Engineer: The target is a phage tail assembly protein from Betaproteobacteria, possibly just one domain of it, and the binder is a nanobody.

Target sequence: MSPTLMSETSRTTQGDPMHLATIELGFPLKRGETEITTITLHKPNSGHLRGVNLRACMEMDADSTVTLVPRISDPKILPQEMIAIDPSDLLQMAAAIANFVLPPSLIAEAAKSVQSPTE

Starting nanobody: QVQLVESGGGSVQAGGSLRLSCAASGYTSSINGVGWFRQAPGKEREGVAALNIRFRVKYYADSVKGRFTVSLDNAKNTVYLQMNSLKPEDTALYYCAATLGFLFIPGTEESYDYWGQGTQVTVSA

Predicted structure:
Amino acid sequence: MSPTLMSETSRTTQGDPMHLATIELGFPLKRGETEITTITLHKPNSGHLRGVNLRACMEMDADSTVTLVPRISDPKILPQEMIAIDPSDLLQMAAAIANFVLPPSLIAEAAKSVQSPTE
Amino acid sequence: QVQLVESGGGSVQAGGSLRLSCAASGYTSSINGVGWFRQAPGKEREGVAALNIRFRVKYYADSVKGRFTVSLDNAKNTVYLQMNSLKPEDTALYYCAATLGFLFIPGTEESYDYWGQGTQVTVSA
Repeated sequence: MSPTLMSETSRTTQGDPMHLATIELGFPLKRGETEITTITLHKPNSGHLRGVNLRACMEMDADSTVTLVPRISDPKILPQEMIAIDPSDLLQMAAAIANFVLPPSLIAEAAKSVQSPTE
Repeated sequence: QVQLVESGGGSVQAGGSLRLSCAASGYTSSINGVGWFRQAPGKEREGVAALNIRFRVKYYADSVKGRFTVSLDNAKNTVYLQMNSLKPEDTALYYCAATLGFLFIPGTEESYDYWGQGTQVTVSA
């Protein structure tokens, strides 16, 4: 499929993409007198992924997650604040990233195998 | 085998709220994710919300951000889609879908192994 002429200029009805992953932190991040209890991660683009190993992201690598989260989070989490993130919450962030970077072709091949009639 | 049954659809005025339910039965302990999809007349089916049950990550399409919330009731094996501030554009047949896969792409139909029959949501101006 190669609809390059129809590529993405403004069509949201072509399967509205799920660009947002919302995580409720088990251990809220303190920032002075305020507290972050929920974060939303945006699906990364190639600019966000600069210098980040995609295979490591798919494998839920902690260093890759610590590097990427500050670039894609809302509210914005600063790189120095990532050290205060509880490991259990970091795991949730890593899982969200892994799901974002998973190639569709890999899922499509698995789906064909599952749907095949038993022969 | 997993069976999914949606309920909670209906007609509502714009600005209103509805809560859809997706009740799962059968081999439910193997479900790793649930997605909500919708299909408006003459349009392709699109993902609107999803839940990674294992890691408790919730996914949303940009078009429903802040208005829709997905949640799970483990005791009832039921996933909910709370839809607030409904718009006529939300009118569609809504489906829930489940995946047994550890890896899945929340908004991609191919990620999901089981599908419900759908429940109609109609939002009038």

Where is the site?

Analyst: The structures and outcomes are computed rather than measured, with each effect resting on a structure prediction model's interface score. Numbering is sequential along each chain, not by an antibody scheme. The site covers a target strand from His19 to Ile23, the loop before it, and a largely helical stretch from Leu91 to Ile107, with Met60 alongside.

At the start, binder Lys58 and Tyr60 pair with the strand through backbone hydrogen bonds. In CDR2, Phe55, Val57 and Tyr59 cover mostly nonpolar target surface, while Asn52 and Tyr59 hydrogen-bond to target Asn99. From CDR3, the Phe104 backbone also bonds to Asn99, and Leu103 and Ile105 lie against target Leu102.

Engineer: What does the first round, p.Ser111Gly in CDR3, do?

Analyst: It ranks lower than the starting design. Serine only grazes target Ile107, and glycine makes no lasting contact. So little is lost that the cost may come from a more flexible loop.

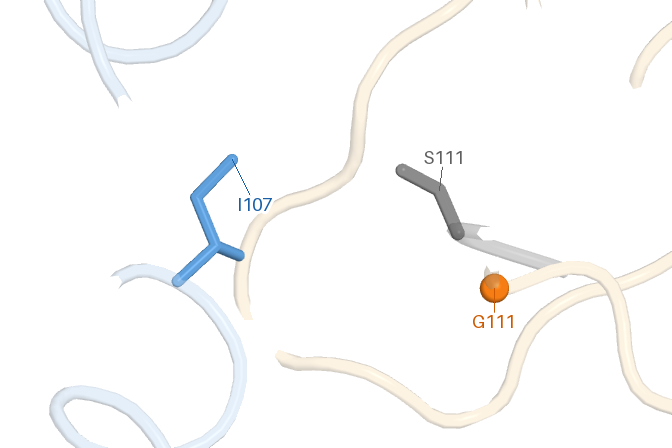
The p.Ser111Gly site near target Ile107, with the old side chain in gray, the new residue in orange and the target in blue. These views use one predicted model apiece and draw its polar contacts as dashes; the text goes by what most predictions agree on, which may be fewer bonds.

Engineer: And p.Leu103Gly, also in CDR3?

Analyst: That is inferior by the score. Leucine rests against target Leu102, which glycine hardly reaches. Binder Lys58 gains a salt bridge to target Glu24, but this apparently cannot make up for the missing hydrophobic contact.

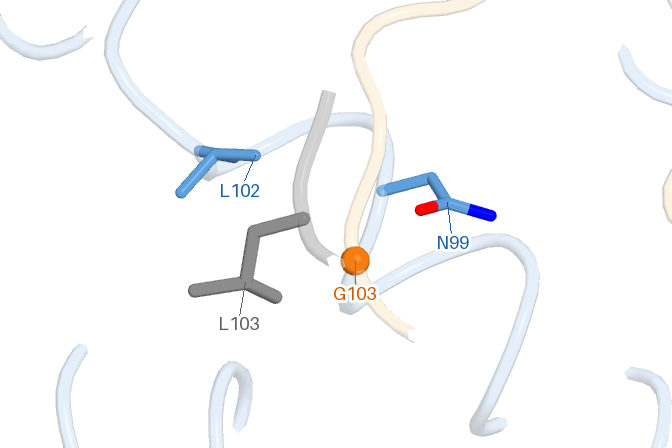
The p.Leu103Gly mutation beside target Asn99 and Leu102.

Engineer: How does p.Gly107Asn fare in the same loop?

Analyst: It is predicted to destabilize the complex. Glycine just brushes target Met18, whereas asparagine presses against it. The added contact doesn't explain the decline, though a polar amide may be a poor partner for methionine, or the loop may need glycine's backbone freedom.

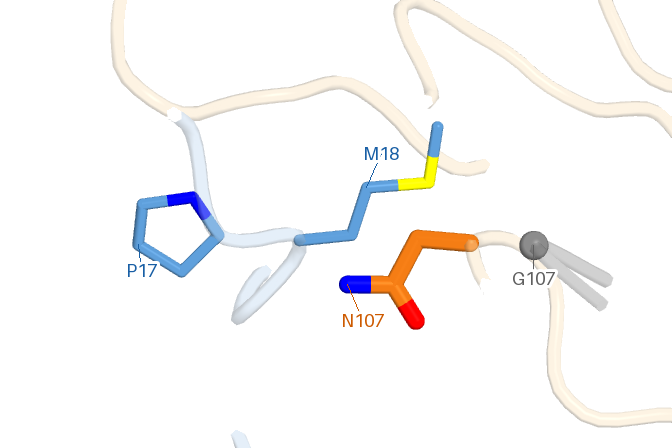
The p.Gly107Asn mutation with target Pro17 and Met18.

Engineer: What about p.Ser111Leu?

Analyst: It ranks lower. Leucine turns serine's glancing touch on target Ile107 into real packing. Two aliphatic side chains ordinarily suit each other, so the contacts leave this result unexplained.

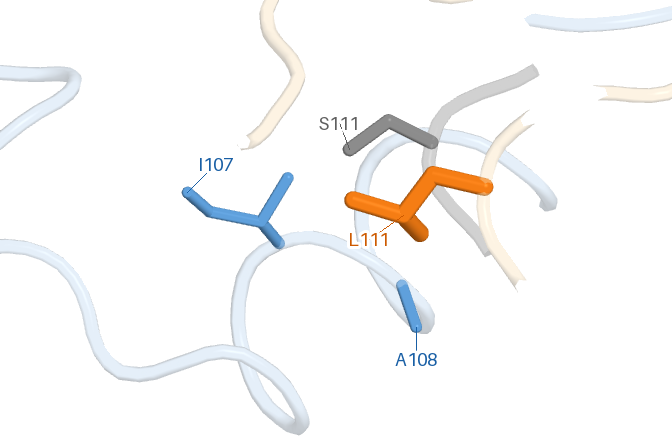
The p.Ser111Leu mutation near target Ile107 and Ala108.

Engineer: In CDR2, what comes of p.Lys58Tyr?

Analyst: The ranking is essentially unchanged, and the starting design remains the current lead. Tyrosine keeps the backbone hydrogen bond with target Thr22 and also leans on that residue, while the backbone of binder Phe55 gains a bond to target Gln92. Position 58 probably contributes mainly through its backbone, which either residue supplies.

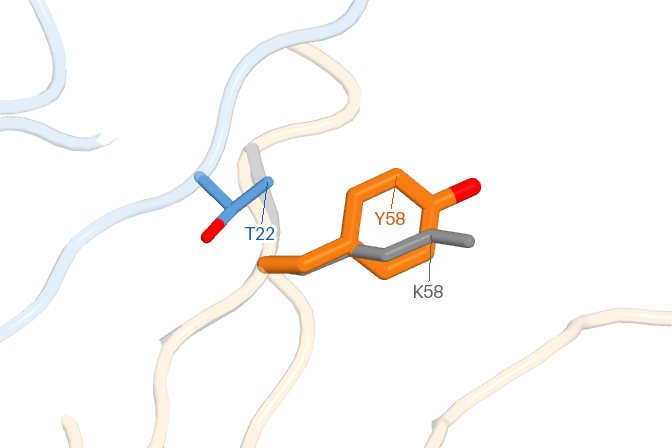
The p.Lys58Tyr mutation alongside target Thr22.

Engineer: Back in CDR3, how does p.Leu103Phe compare?

Analyst: By the score, it is inferior. The ring retains leucine's contact with target Leu102 and extends to Met60 and Ala98, but binder Ile105 loses its own packing against Leu102. Since glycine also ranks lower here, leucine may be large enough to reach the target without disturbing its neighbours.

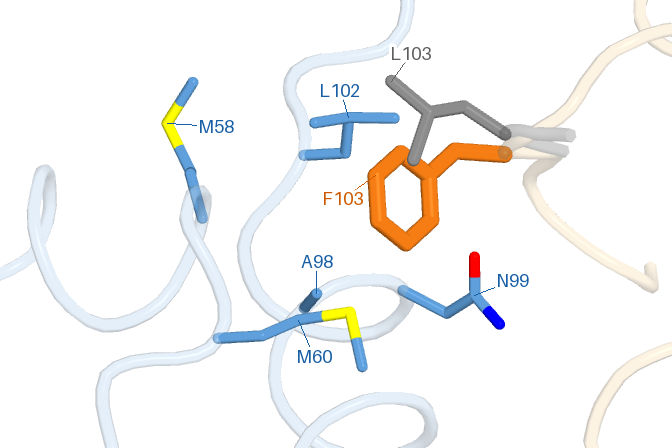
The p.Leu103Phe mutation among target Met60, Ala98 and Leu102.

Engineer: What happens with p.Ser111Arg?

Analyst: It ranks far lower. Arginine lies against target Ile107, which serine only skims, and binder Ile105 again comes away from target Leu102. A long, charged side chain may unsettle this nonpolar patch. With glycine and leucine also behind serine, the loop seems to prefer a small polar side chain here.

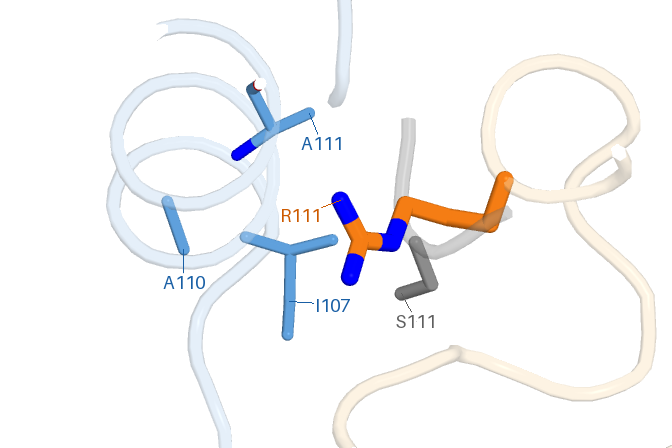
The p.Ser111Arg mutation with target Ile107, Ala110 and Ala111.

Engineer: And p.Ile105Leu, in CDR3?

Analyst: That comes out about level and is not carried forward. Isoleucine touches target Leu102, Pro104 and Ile107, while leucine keeps Pro104 and Ile107. The patch appears to accept either branching pattern, which also suggests that losing this Leu102 contact is not enough to explain the earlier declines.

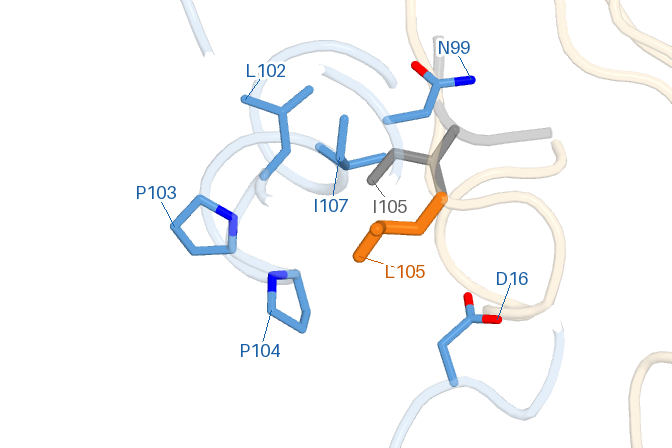
The p.Ile105Leu mutation facing target Leu102, Pro104 and Ile107.

Engineer: What does p.Phe55Tyr do in CDR2?

Analyst: It makes no appreciable difference to the score, so phenylalanine stays. Both rings sit on target Met60, Leu91 and Ala95. The ring presumably does the work on this hydrophobic surface, and the added hydroxyl gains no hydrogen bond to the target.

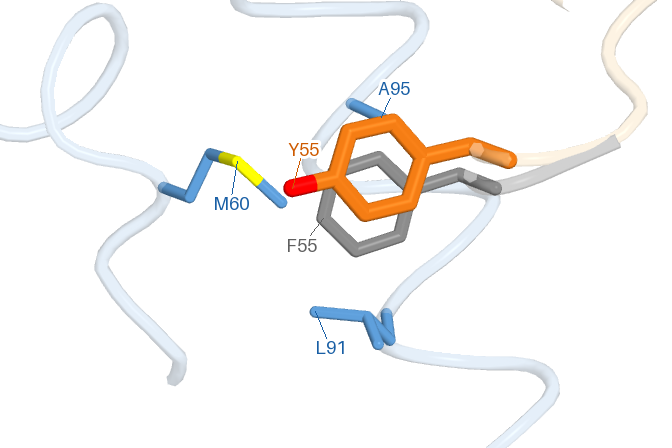
The p.Phe55Tyr mutation against target Met60, Leu91 and Ala95.

Engineer: How about p.Val57Tyr, nearby in CDR2?

Analyst: It is greatly inferior by the score. Valine fits between Ala21 and Ile23 of the target strand and Gln92 of the helix. With tyrosine, the prediction settles on no reliable arrangement, so there are no new contacts to interpret. The space is probably too tight for an aromatic ring.

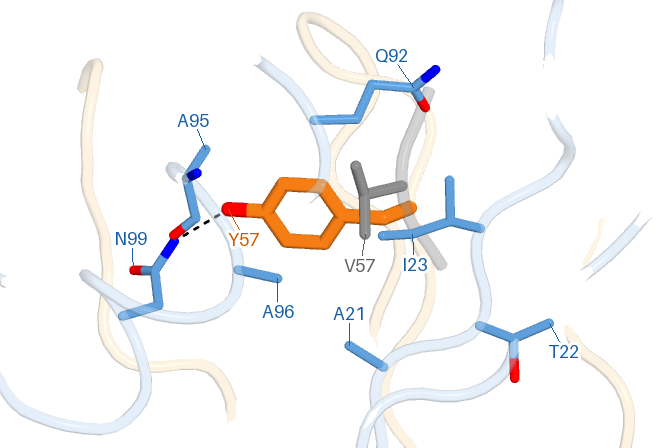
The p.Val57Tyr mutation with target Ala21, Ile23 and Gln92.

Engineer: What is the result for p.Ile105Arg in CDR3?

Analyst: It is predicted to stabilize the complex and becomes the current lead. Arginine preserves isoleucine's packing against target Leu102, Pro104 and Ile107, and adds a hydrogen bond to the Leu102 backbone. Elsewhere, the binder's Phe55 backbone bonds to target Gln92, and binder Ala61 meets target Pro17.

Arginine's aliphatic stem plausibly stands in for isoleucine, while its tip offers a donor that isoleucine and leucine lack. That seems to outweigh having the positive charge of target Lys43 close by.

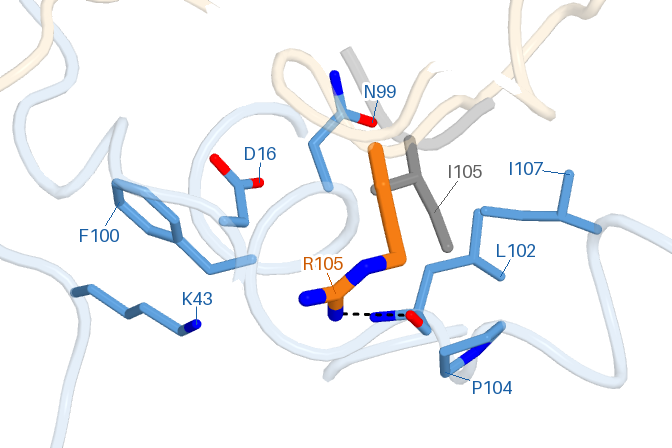
The p.Ile105Arg mutation among target Lys43, Leu102, Pro104 and Ile107.

Engineer: With Arg105 in place, what does p.Thr108Gly do in CDR3?

Analyst: It ranks about even with the current lead and is not kept. Both residues make only fleeting contact with target Asp16, so the side chain probably contributes little. Binder Ala50 loses its packing against target Met18 at no evident cost.

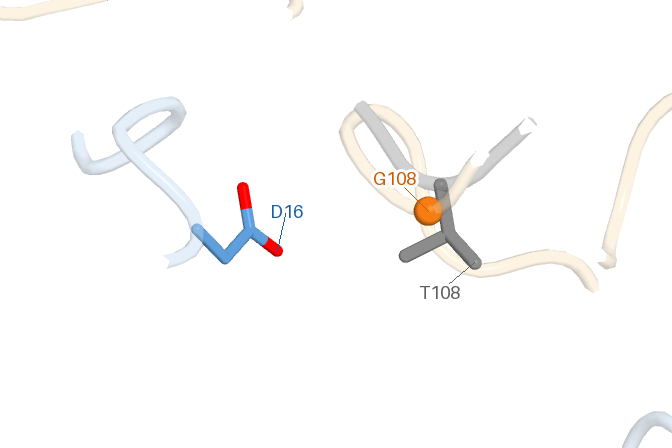
The p.Thr108Gly mutation near target Asp16.

Engineer: And p.Phe55Asn, in CDR2?

Analyst: This round ranks lower. Phenylalanine covers target Met60, Leu91 and Ala95 and bonds to Gln92 through its backbone, whereas asparagine merely grazes Gln92 and Ala95. Binder Tyr60 gains packing with target Leu20, but binder Val57 loses target Ala21, and binder Tyr59 loses target Phe100. A short polar group likely leaves the hydrophobic patch uncovered and loosens its neighbours.

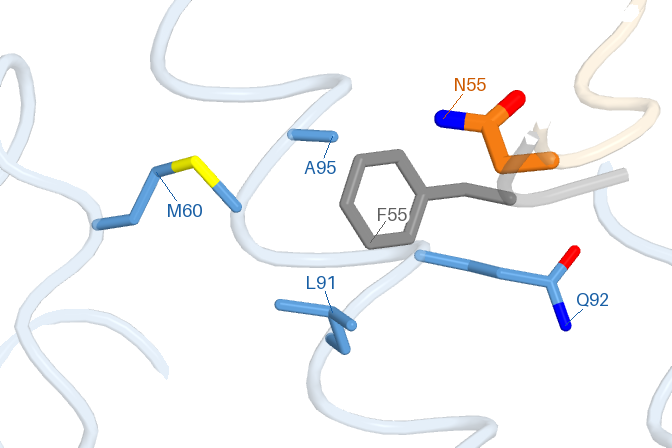
The p.Phe55Asn mutation with target Met60, Leu91, Gln92 and Ala95.

Engineer: How does p.Phe55Tyr behave on the Arg105 background?

Analyst: Again it is neutral by the score, and Phe55 is retained. Tyrosine covers the same target Met60, Leu91 and Ala95, although the backbone bond to Gln92 disappears. This suggests the ring's packing matters more than that bond.

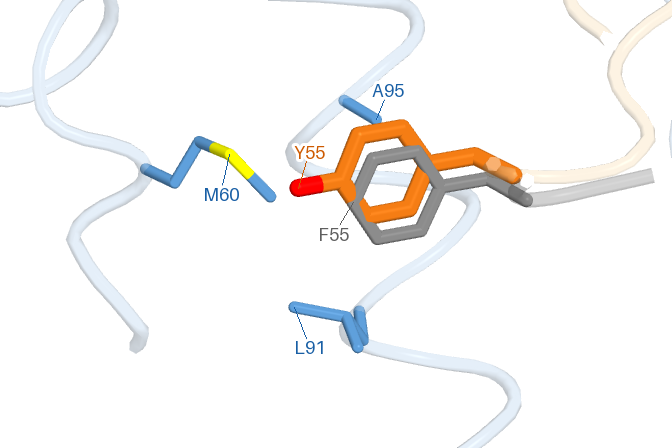
The p.Phe55Tyr mutation beside target Met60, Leu91 and Ala95.

Engineer: What about p.Phe55Arg?

Analyst: A large destabilization is predicted. Where phenylalanine sits on target Met60, Leu91 and Ala95, arginine yields no trustworthy placement of the binder. Burying a charge against those nonpolar residues would be costly, an inference consistent with tyrosine being tolerated and asparagine falling behind.

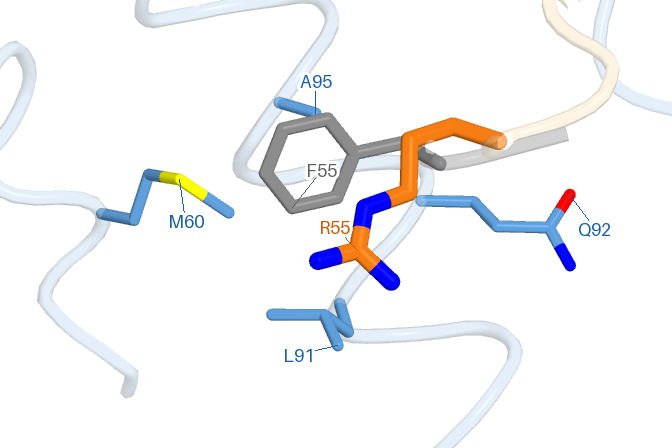
The p.Phe55Arg mutation with target Met60, Leu91, Gln92 and Ala95.

Engineer: What follows from p.Ala50Trp, at the start of CDR2?

Analyst: It ranks far below the current lead. Alanine tucks against target Met18. Tryptophan meets Pro17 instead, and the backbone bond from binder Phe55 to target Gln92 is lost. Neither lost contact looks essential in other rounds, so the likelier cause is the bulky indole crowding the target loop.

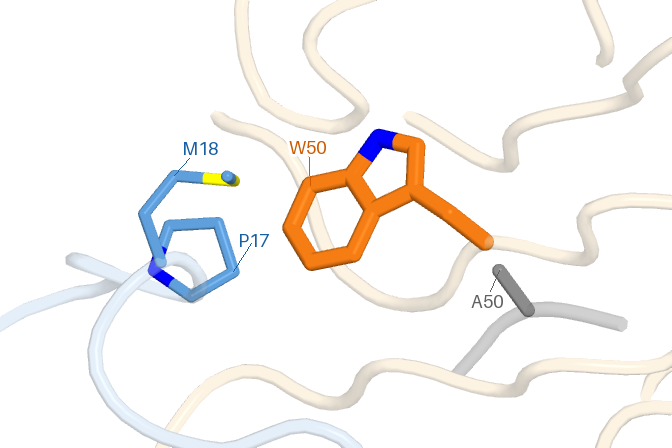
The p.Ala50Trp mutation next to target Pro17 and Met18.

Engineer: How does p.Asn52Asp fare in CDR2?

Analyst: It is superior by the score and is carried forward. Asn52 bonds to target Asn99 in the starting design, but scarcely reaches it once Arg105 is present. Aspartate restores the hydrogen bond, while binder Tyr59 gives up its packing against Asn99. A carboxylate is a strong acceptor for an amide, so it may improve this pairing without adding bulk.

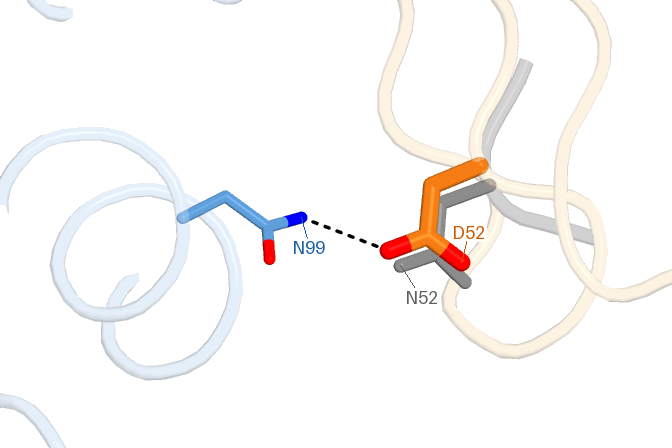
The p.Asn52Asp mutation facing target Asn99.

Engineer: Which design comes out best overall?

Analyst: The one carrying p.Asn52Asp/p.Ile105Arg. It ranks far higher than the start, and its interface is predicted with confidence.

Final nanobody: QVQLVESGGGSVQAGGSLRLSCAASGYTSSINGVGWFRQAPGKEREGVAALDIRFRVKYYADSVKGRFTVSLDNAKNTVYLQMNSLKPEDTALYYCAATLGFLFRPGTEESYDYWGQGTQVTVSA

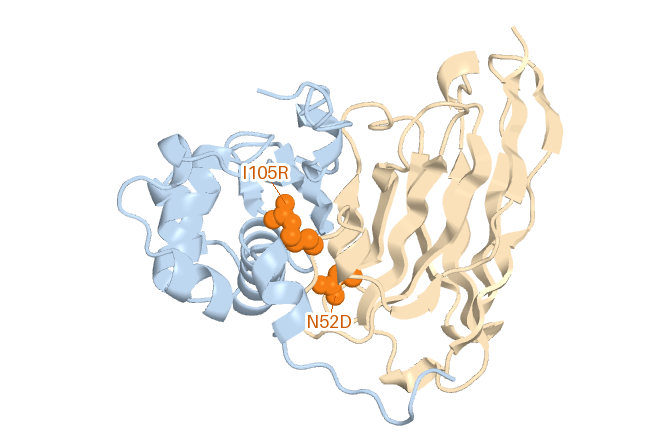
The whole final complex, with the target in pale blue, the binder in pale orange and the p.Asn52Asp/p.Ile105Arg side chains as orange spheres.

Engineer: So what does this target want from a binder?

Analyst: The predictions favor well-fitted hydrophobic contacts with hydrogen bonds beside them. In CDR2, that means an aromatic ring at 55 for target Met60, Leu91 and Ala95, a compact valine at 57, a small residue at 50, and aspartate at 52 for target Asn99. In CDR3, they favor leucine at 103 and arginine at 105, which combines nonpolar packing with bonds to the target backbone at Phe100 and Leu102 in the final model.

The modelled interface also keeps the backbone pairing of binder positions 58 and 60 with the target strand, and the bonds from binder Tyr59 and Phe104 to target Asn99, though of these positions only 58 is varied.

The predictions disfavor large rings at binder positions 50 and 57, asparagine or arginine at 55, and glycine or phenylalanine at 103. They also favor leaving Gly107 and Ser111 alone, since the larger replacements tried there touch more of the target yet rank lower.